Side-chain replacements in an antibody Fv directed at a fibronectin type-III domain

The target was the fibronectin type-III domain of human von Willebrand factor A domain-containing protein 1.

Target sequence: RPQQLHATEITSSGFRLAWPPLLTADSGYYVLELVPSAQPGAARRQQLPGNATDWIWAGLDPDTDYDVALVPESNVRLLRPQILRVRTRPG

Starting Fv, with heavy (H:) and light (L:) chains each numbered sequentially: VH: QVQLVQSGAEVKKPGSSVKVSCKASGYTFTDYEISWVRQAPGQGLEYLGYINTEDGETNYNDKFKGRVTITADKSTSTAYMELSSLRSEDTAVYYCARLLYSSDDDDEDVWGQGTMVTVSS VL: DVVMTQSPLSLPVTLGQPASISCRSSQSLPLELLINLFYWFQQRPGQSPRRLIYKASNRDSGVPDRFSGSGSGTDFTLKISRVEAEDVGVYYCMQYSKGGDTFGQGTKLEIK

A model of the two together, with the target as the first chain:
Amino acid sequence: RPQQLHATEITSSGFRLAWPPLLTADSGYYVLELVPSAQPGAARRQQLPGNATDWIWAGLDPDTDYDVALVPESNVRLLRPQILRVRTRPG
Amino acid sequence: QVQLVQSGAEVKKPGSSVKVSCKASGYTFTDYEISWVRQAPGQGLEYLGYINTEDGETNYNDKFKGRVTITADKSTSTAYMELSSLRSEDTAVYYCARLLYSSDDDDEDVWGQGTMVTVSS
Amino acid sequence: DVVMTQSPLSLPVTLGQPASISCRSSQSLPLELLINLFYWFQQRPGQSPRRLIYKASNRDSGVPDRFSGSGSGTDFTLKISRVEAEDVGVYYCMQYSKGGDTFGQGTKLEIK
């Protein structure tokens, strides 16, 4: 069932991002980026295979807004990046 | 050869609905999303929403949520935009577009020719 | 909501002279990948829009090298080094974000 990038399992130190199967391992890969919304110099990046459908961001600060992006990279299927803002729980 | 060809101009009364079609050719329809953008006379461009043509998932501008429905028919390579509860402010040229956002994308965006929708009593 | 503000709204230019169009976003995109989700479009009279610049600074195929884009954060600029008659039209900036595509109000470029 299709759905967009979304966050679940939100704690004071992390959250799970999930998305539908947009690509296969052979058709491309994803680049994930995460940054505190107020302090963009602390960006984290993660590359995942095209068949990935989730990722856990851990080691985050509590009660903090983060901007996240999922960027599919494919020569076969051209999809727009997806963007979400997620707030961790208080500590 | 990549083309988006839209249906013809429409004149509508307030309170009615309009459905504009956008037929794609020259590429694999399900590989690209289709966006809808409008332009009122003498005004700028305004985003309505887009559809993922593979799975039918949509995203709508909140301003138009509840009034806009975007659909796609894979068998005819055609996208549709329906706007309901029309008002005089909805008078505009409506465009479909294959807009590209990927970092590895070397294709160009493609726009339909536009469909004039006039809402008057 | 993101608001894109263009300046100037009307830009009369003498042929062969440079032109510069500014665009300011009400919302900074702090992600390194997302700051490149900024675009410029050209709409010639009576035509559909055409993308000129993608990811802030990259020219689309077939766009003359007299067009250049620059900027980051909330401030972006489109420059035309020497304006030609075919450049007449309206120029729009656009930022892609969670709410979709947000266009600036447009800058009408005219030959004096």

Every structure and effect reported here was computed, not measured.

1. The first mutant carried H:E33→N in CDR-H1, where the glutamate lay against target R80 and formed a salt bridge with it. The replacement was predicted to be tolerated, without advantage, and the starting design remained the current lead. The asparagine touched target L78 and hydrogen-bonded to its backbone in a shifted pose, while neighboring binder residues exchanged partners between target R77 and L78. These new contacts may have compensated for the lost salt bridge.

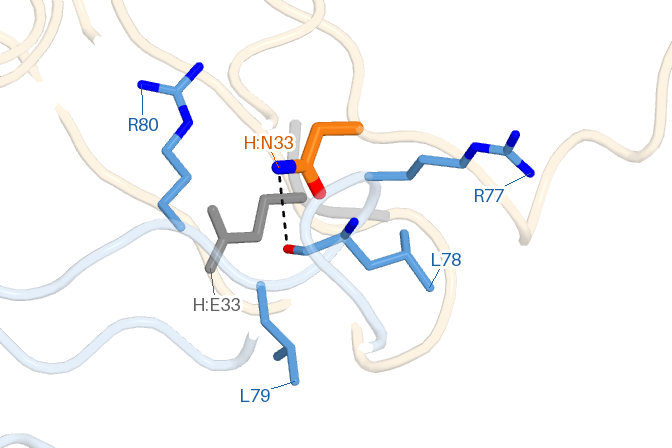
H:E33→N beside target R77, L78, L79 and R80, with the old side chain in gray, the new one in orange and target residues in blue. Dashes in these pictures mark polar contacts in a single prediction; the discussion ignores those that don't recur across predictions.

2. In CDR-H2, H:E54→W replaced a glutamate that rested on target R77. The calculation favored neither residue, and the glutamate was kept. Tryptophan rested on the same arginine, while L:P30 lost contact with target V35 and P40. Both a carboxylate and an aromatic ring can interact well with arginine, which may be why such different side chains served about equally.

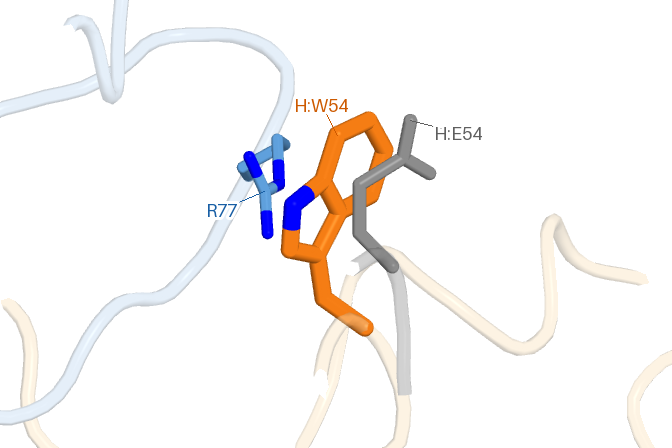
H:E54→W shown with target R77.

3. The replacement L:L34→D altered a CDR-L1 leucine that contacted A69 and I83 on the target's strands. It was predicted to weaken binding and was discarded. The mutant could not be placed reliably on the target, so its contacts were unknown. One plausible cost was the removal of water from a charged group facing two nonpolar side chains.

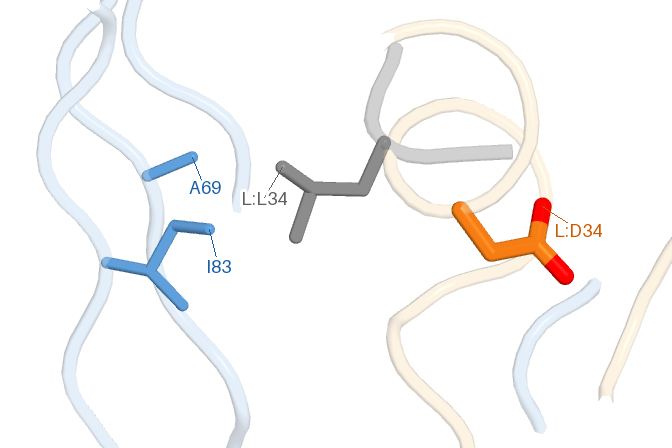
L:L34→D shown with target A69 and I83.

4. H:S103→R introduced a long, basic side chain into CDR-H3, where the serine had made no consistent contact with the target. Predicted binding was essentially unchanged, and the current lead stood. The arginine reached target E73 and formed a salt bridge, but the pose moved. L:L37 gained contact with target I83, whereas H:E57 left target Q3 and L:L31 left target E33 and V35. The gains and losses may have roughly cancelled.

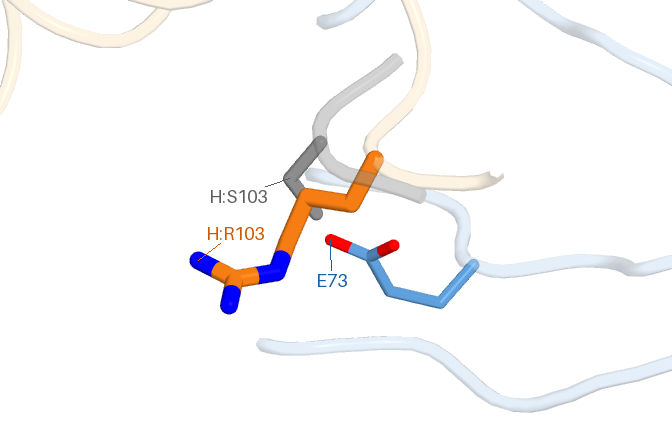
H:S103→R shown with target E73.

5. At the adjacent position, H:S102→G removed a side chain from a residue that only grazed target E73. The modelled interface neither improved nor deteriorated, so the serine stayed. Glycine made a similarly marginal contact with target L78, suggesting that this position contributed little with either residue.

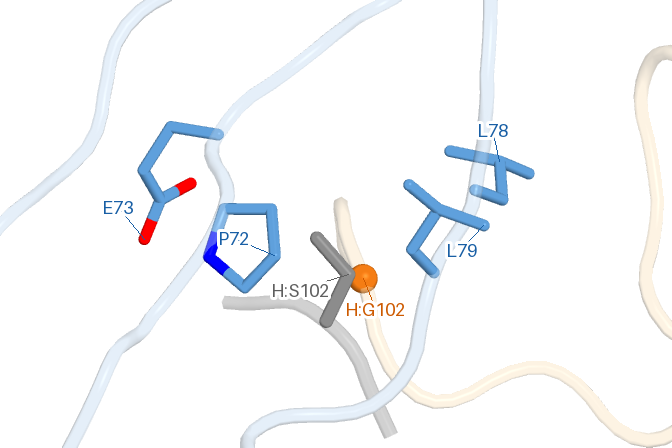
H:S102→G with target P72, E73, L78 and L79.

6. The next mutant, H:D55→T, changed a CDR-H2 aspartate that had no stable partner on the target. The calculation favored it, and it became the current lead. Threonine had no stable partner either, so direct contacts did not explain the gain. An effect on loop conformation, or on the charge of this acidic loop, was possible but unproven.

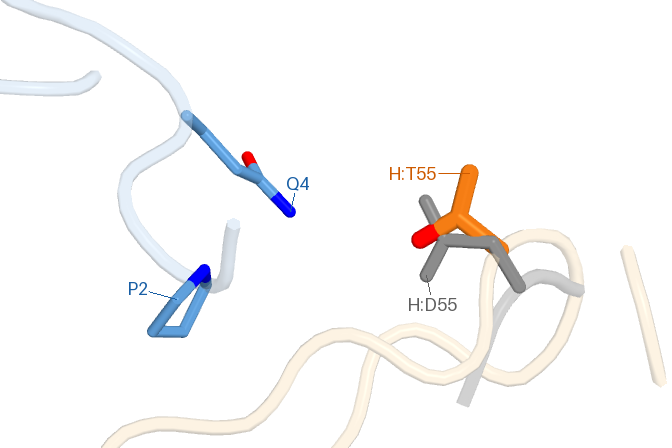
H:D55→T shown with target P2 and Q4.

7. In the same loop, H:E57→Q neutralized a glutamate that touched target Q4 in the current lead. The mutant was expected to bind about as well as its parent and was not retained. Glutamine touched both Q3 and Q4 of the target, while L:P30 moved off target V35 and P40. Removing the charge while keeping a polar side chain of similar size apparently offered no net benefit.

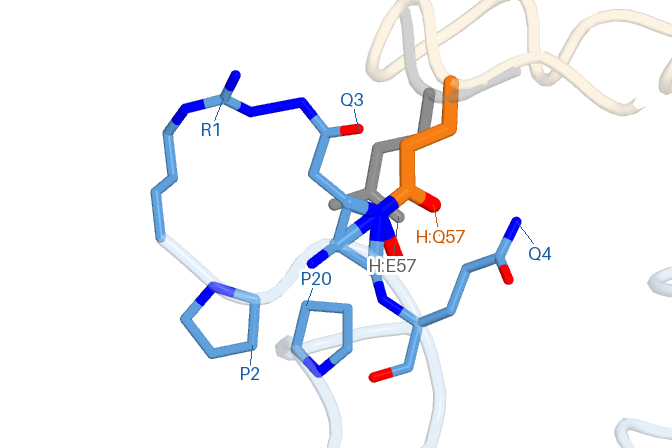
H:E57→Q with target R1, P2, Q3, Q4 and P20.

8. H:Y101→E exchanged a CDR-H3 tyrosine, which lay against target R80, for an acid. The modelled interface deteriorated, and the tyrosine was kept. The glutamate contacted target L78 instead of pairing with R80. H:E54 gained a salt bridge to target R77 and H:L100 reached target L78, but L:Y96 lost its hydrogen bond to the backbone of target P81, and L:E32 no longer rested on target R45. The ring probably helped to organize the site around R80 in a way that an opposite charge did not.

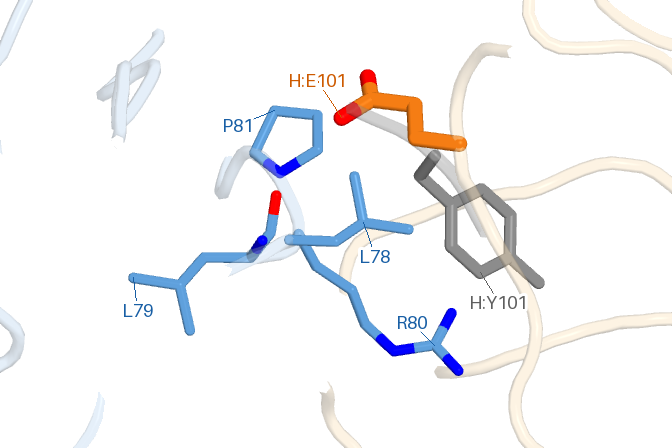
H:Y101→E with target L78, L79, R80 and P81.

9. In CDR-L3, L:Y96→E replaced a tyrosine that contacted target R80 and P81 and hydrogen-bonded to the P81 backbone. This mutant was expected to be a weaker binder and was set aside. Its position on the target was too uncertain for new contacts to be assigned, although loss of the ring and its hydrogen-bond-donating hydroxyl was a reasonable explanation.

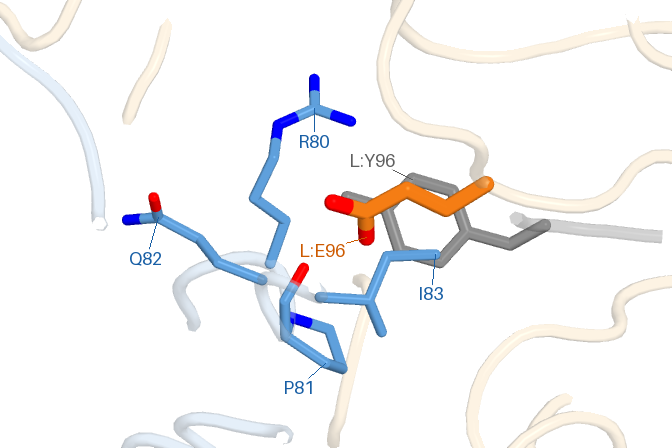
L:Y96→E with target R80, P81, Q82 and I83.

10. Two residues along, L:K98→Y changed a lysine that touched target I83. The replacement was predicted to strengthen binding and joined H:D55→T in the current lead. Tyrosine extended across target I83, L84 and R85 and hydrogen-bonded to target D67, although L:E32 ceased to rest on target R45. A broad ring with a polar tip seemed well suited to this mixture of nonpolar and charged residues.

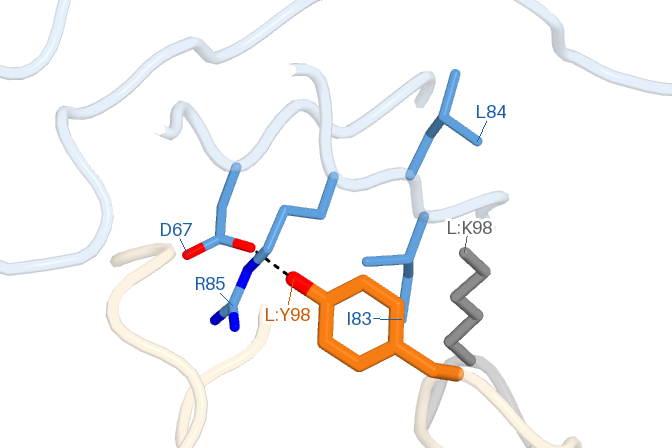
L:K98→Y with target D67, I83, L84 and R85.

11. L:E32→I concerned a CDR-L1 glutamate that formed a salt bridge with target R45 and a backbone hydrogen bond with target E33, whose negative charge lay close to its own. The modelled interface improved, and the replacement was carried forward. Isoleucine settled against a different patch, made up of target A69, P81 and I83. L:L37 gained contact with target P81 and L:Y98 hydrogen-bonded to target R85, while L:P30 left target V35 and L:L31 left target E33 and V35. Hydrophobic burial and relief of charge repulsion may both have contributed.

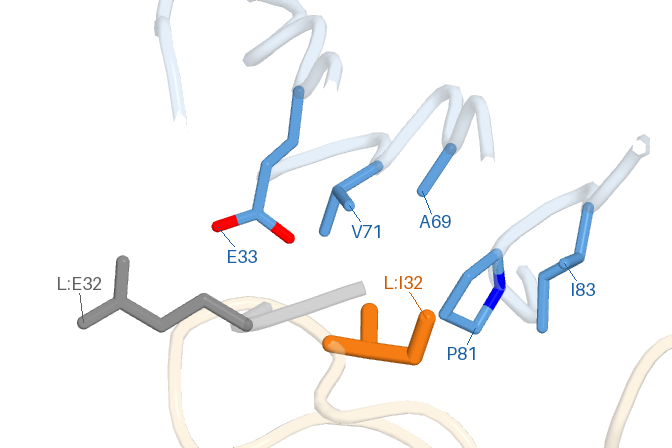
L:E32→I, with the old binder superimposed on the new pose, beside target E33, A69, V71, P81 and I83.

12. L:Y96→E was then made in this new background, where the tyrosine contacted target R80, P81 and I83 and hydrogen-bonded to the P81 backbone. It was strongly disfavored by the calculation, leaving the current lead unchanged. The glutamate formed a salt bridge with R80 but reproduced none of the tyrosine's other interactions. L:I32 left target P81 and gained target E33 and D67, L:P30 reached target I83, and H:D31 lost target V76. The charge pair appeared to be a poor substitute for a ring spanning several residues.

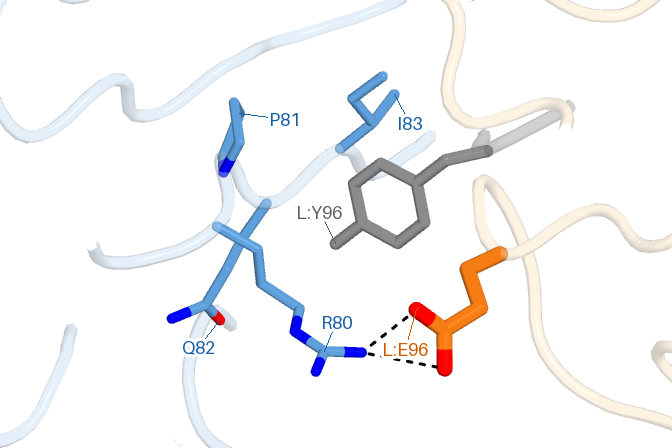
L:Y96→E in the L:I32 background, with target R80, P81, Q82 and I83.

13. H:E57→L returned to CDR-H2, where the glutamate now lay against target P20. The change was predicted to be advantageous, and this mutant became the current lead. Leucine touched the same proline, so no new partner accounted for the gain. Since glutamine had made no difference in an earlier background, a nonpolar match to the proline ring was a likelier reason than loss of charge alone.

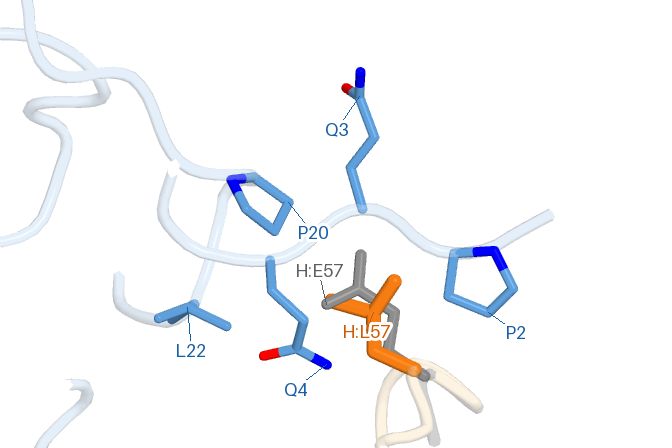
H:E57→L with target P2, Q3, Q4, P20 and L22.

14. H:E33→D shortened the CDR-H1 glutamate, which by now contacted target L79 and R80 and held R80 through both a salt bridge and a hydrogen bond to its backbone. Binding was predicted to weaken greatly, and the glutamate was retained. Aspartate formed salt bridges with target R77 and R80 and still lay against R80, but lost the L79 contact and the backbone hydrogen bond. Elsewhere, H:D31 left target V76 and L:P30 reached target D67. Side-chain reach seemed to matter more than charge pairing. The equally short asparagine had been tolerated, but in a shifted pose and before the glutamate had acquired these additional contacts.

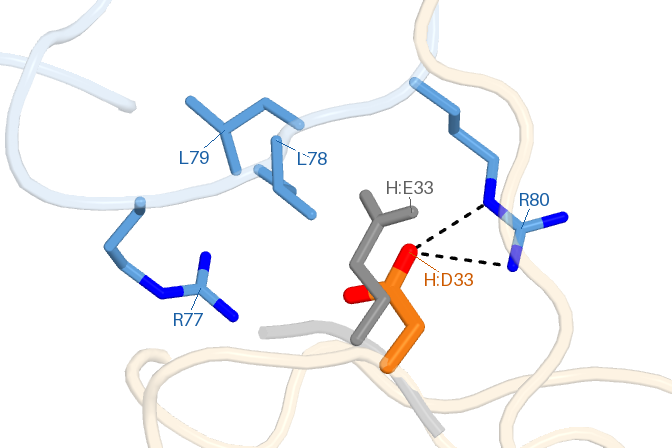
H:E33→D with target R77, L78, L79 and R80.

15. The replacement H:Y50→H placed a smaller ring in CDR-H2, where tyrosine flanked target R80 and hydrogen-bonded to target Q4. The mutant was expected to be a much weaker binder and was not kept. Histidine stayed against R80, and both it and H:Y101 gained hydrogen bonds to that arginine, but the link to Q4 disappeared. The larger surface of tyrosine and its ability to bridge two target loops were probably worth more than the added bonds.

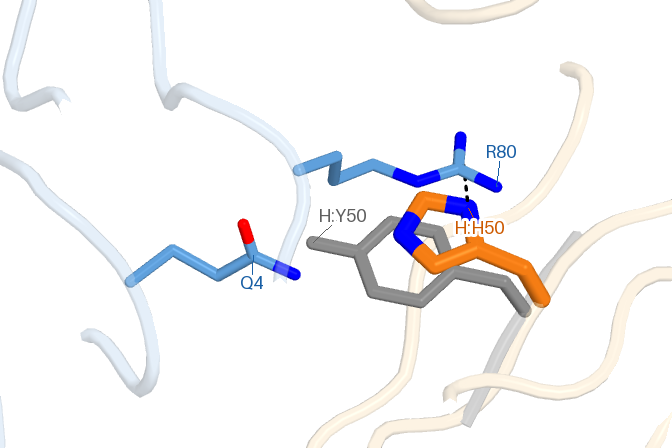
H:Y50→H shown with target Q4 and R80.

16. In CDR-H3, H:D107→I replaced an aspartate that made only glancing contact with target L78. It was predicted to be tolerated but brought no gain, and the current lead was unchanged. Isoleucine also just brushed L78, while L:L33 gained contact with target R45. The position was presumably too peripheral for a hydrophobic side chain to bury useful surface.

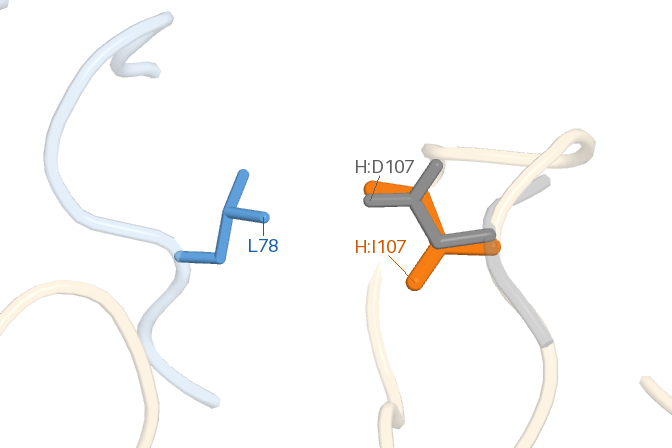
H:D107→I shown with target L78.

17. L:Y96→E was examined with H:L57 present, the tyrosine still contacting target R80, P81 and I83 and bonding to the P81 backbone. The replacement was predicted to be severely damaging and was rejected. Glutamate both lay against R80 and formed a salt bridge with it, but did not engage P81 or I83, and L:I32 again lost target P81. This suggested that the tyrosine supported the neighboring CDR-L1 contact as well as making its own.

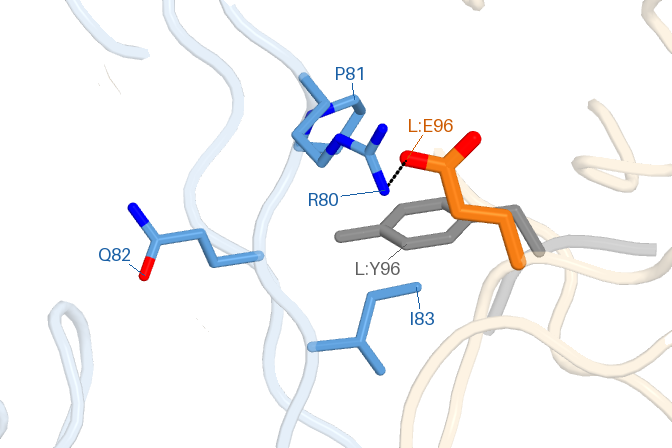
L:Y96→E in the H:L57 background, with target R80, P81, Q82 and I83.

The best design overall was mutant 13, which combined H:D55→T + H:E57→L + L:E32→I + L:K98→Y. It was expected to be a much stronger binder than the starting Fv, and its interface was modelled with confidence.

Final sequence: VH: QVQLVQSGAEVKKPGSSVKVSCKASGYTFTDYEISWVRQAPGQGLEYLGYINTETGLTNYNDKFKGRVTITADKSTSTAYMELSSLRSEDTAVYYCARLLYSSDDDDEDVWGQGTMVTVSS VL: DVVMTQSPLSLPVTLGQPASISCRSSQSLPLILLINLFYWFQQRPGQSPRRLIYKASNRDSGVPDRFSGSGSGTDFTLKISRVEAEDVGVYYCMQYSYGGDTFGQGTKLEIK

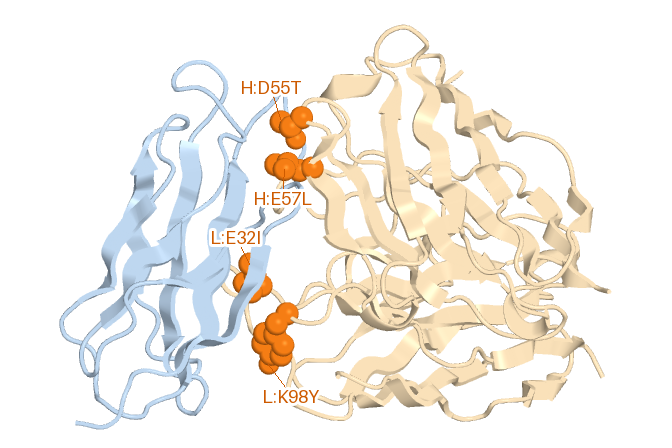
The whole final complex, with the target in pale blue, the binder in pale orange and the side chains that differ from the start as orange spheres.

Taken together, the predictions favored a binder that enclosed target R80 and followed the surrounding segment from V76 to R85. H:E33 and L:D101 supplied salt bridges to R80, H:S35 supplied a hydrogen bond, and H:Y50, H:Y101 and L:Y96 lay against it. Each of these tyrosines was preferred to the alternative tried, and glutamate was much preferred to aspartate at H:33 in the final interface. H:S35 and L:D101 were never varied, so their roles rested on modelled contacts alone.

Around this center, the calculation favored an aliphatic side chain at L:32 for target A69, P81 and I83, another at H:57 for target P20, and tyrosine at L:98 for target D67, I83 and R85. Threonine was preferred at H:55 for reasons the contacts did not reveal, and the replacements tried at H:54, H:102, H:103 and H:107 made little difference. The changes to avoid, according to the predictions, were acids at L:34, L:96 and H:101, histidine at H:50 and a shorter acid at H:33. A new salt bridge or hydrogen bond to a target arginine was not enough to improve predicted binding when it cost the reach and packing of a well-fitted side chain.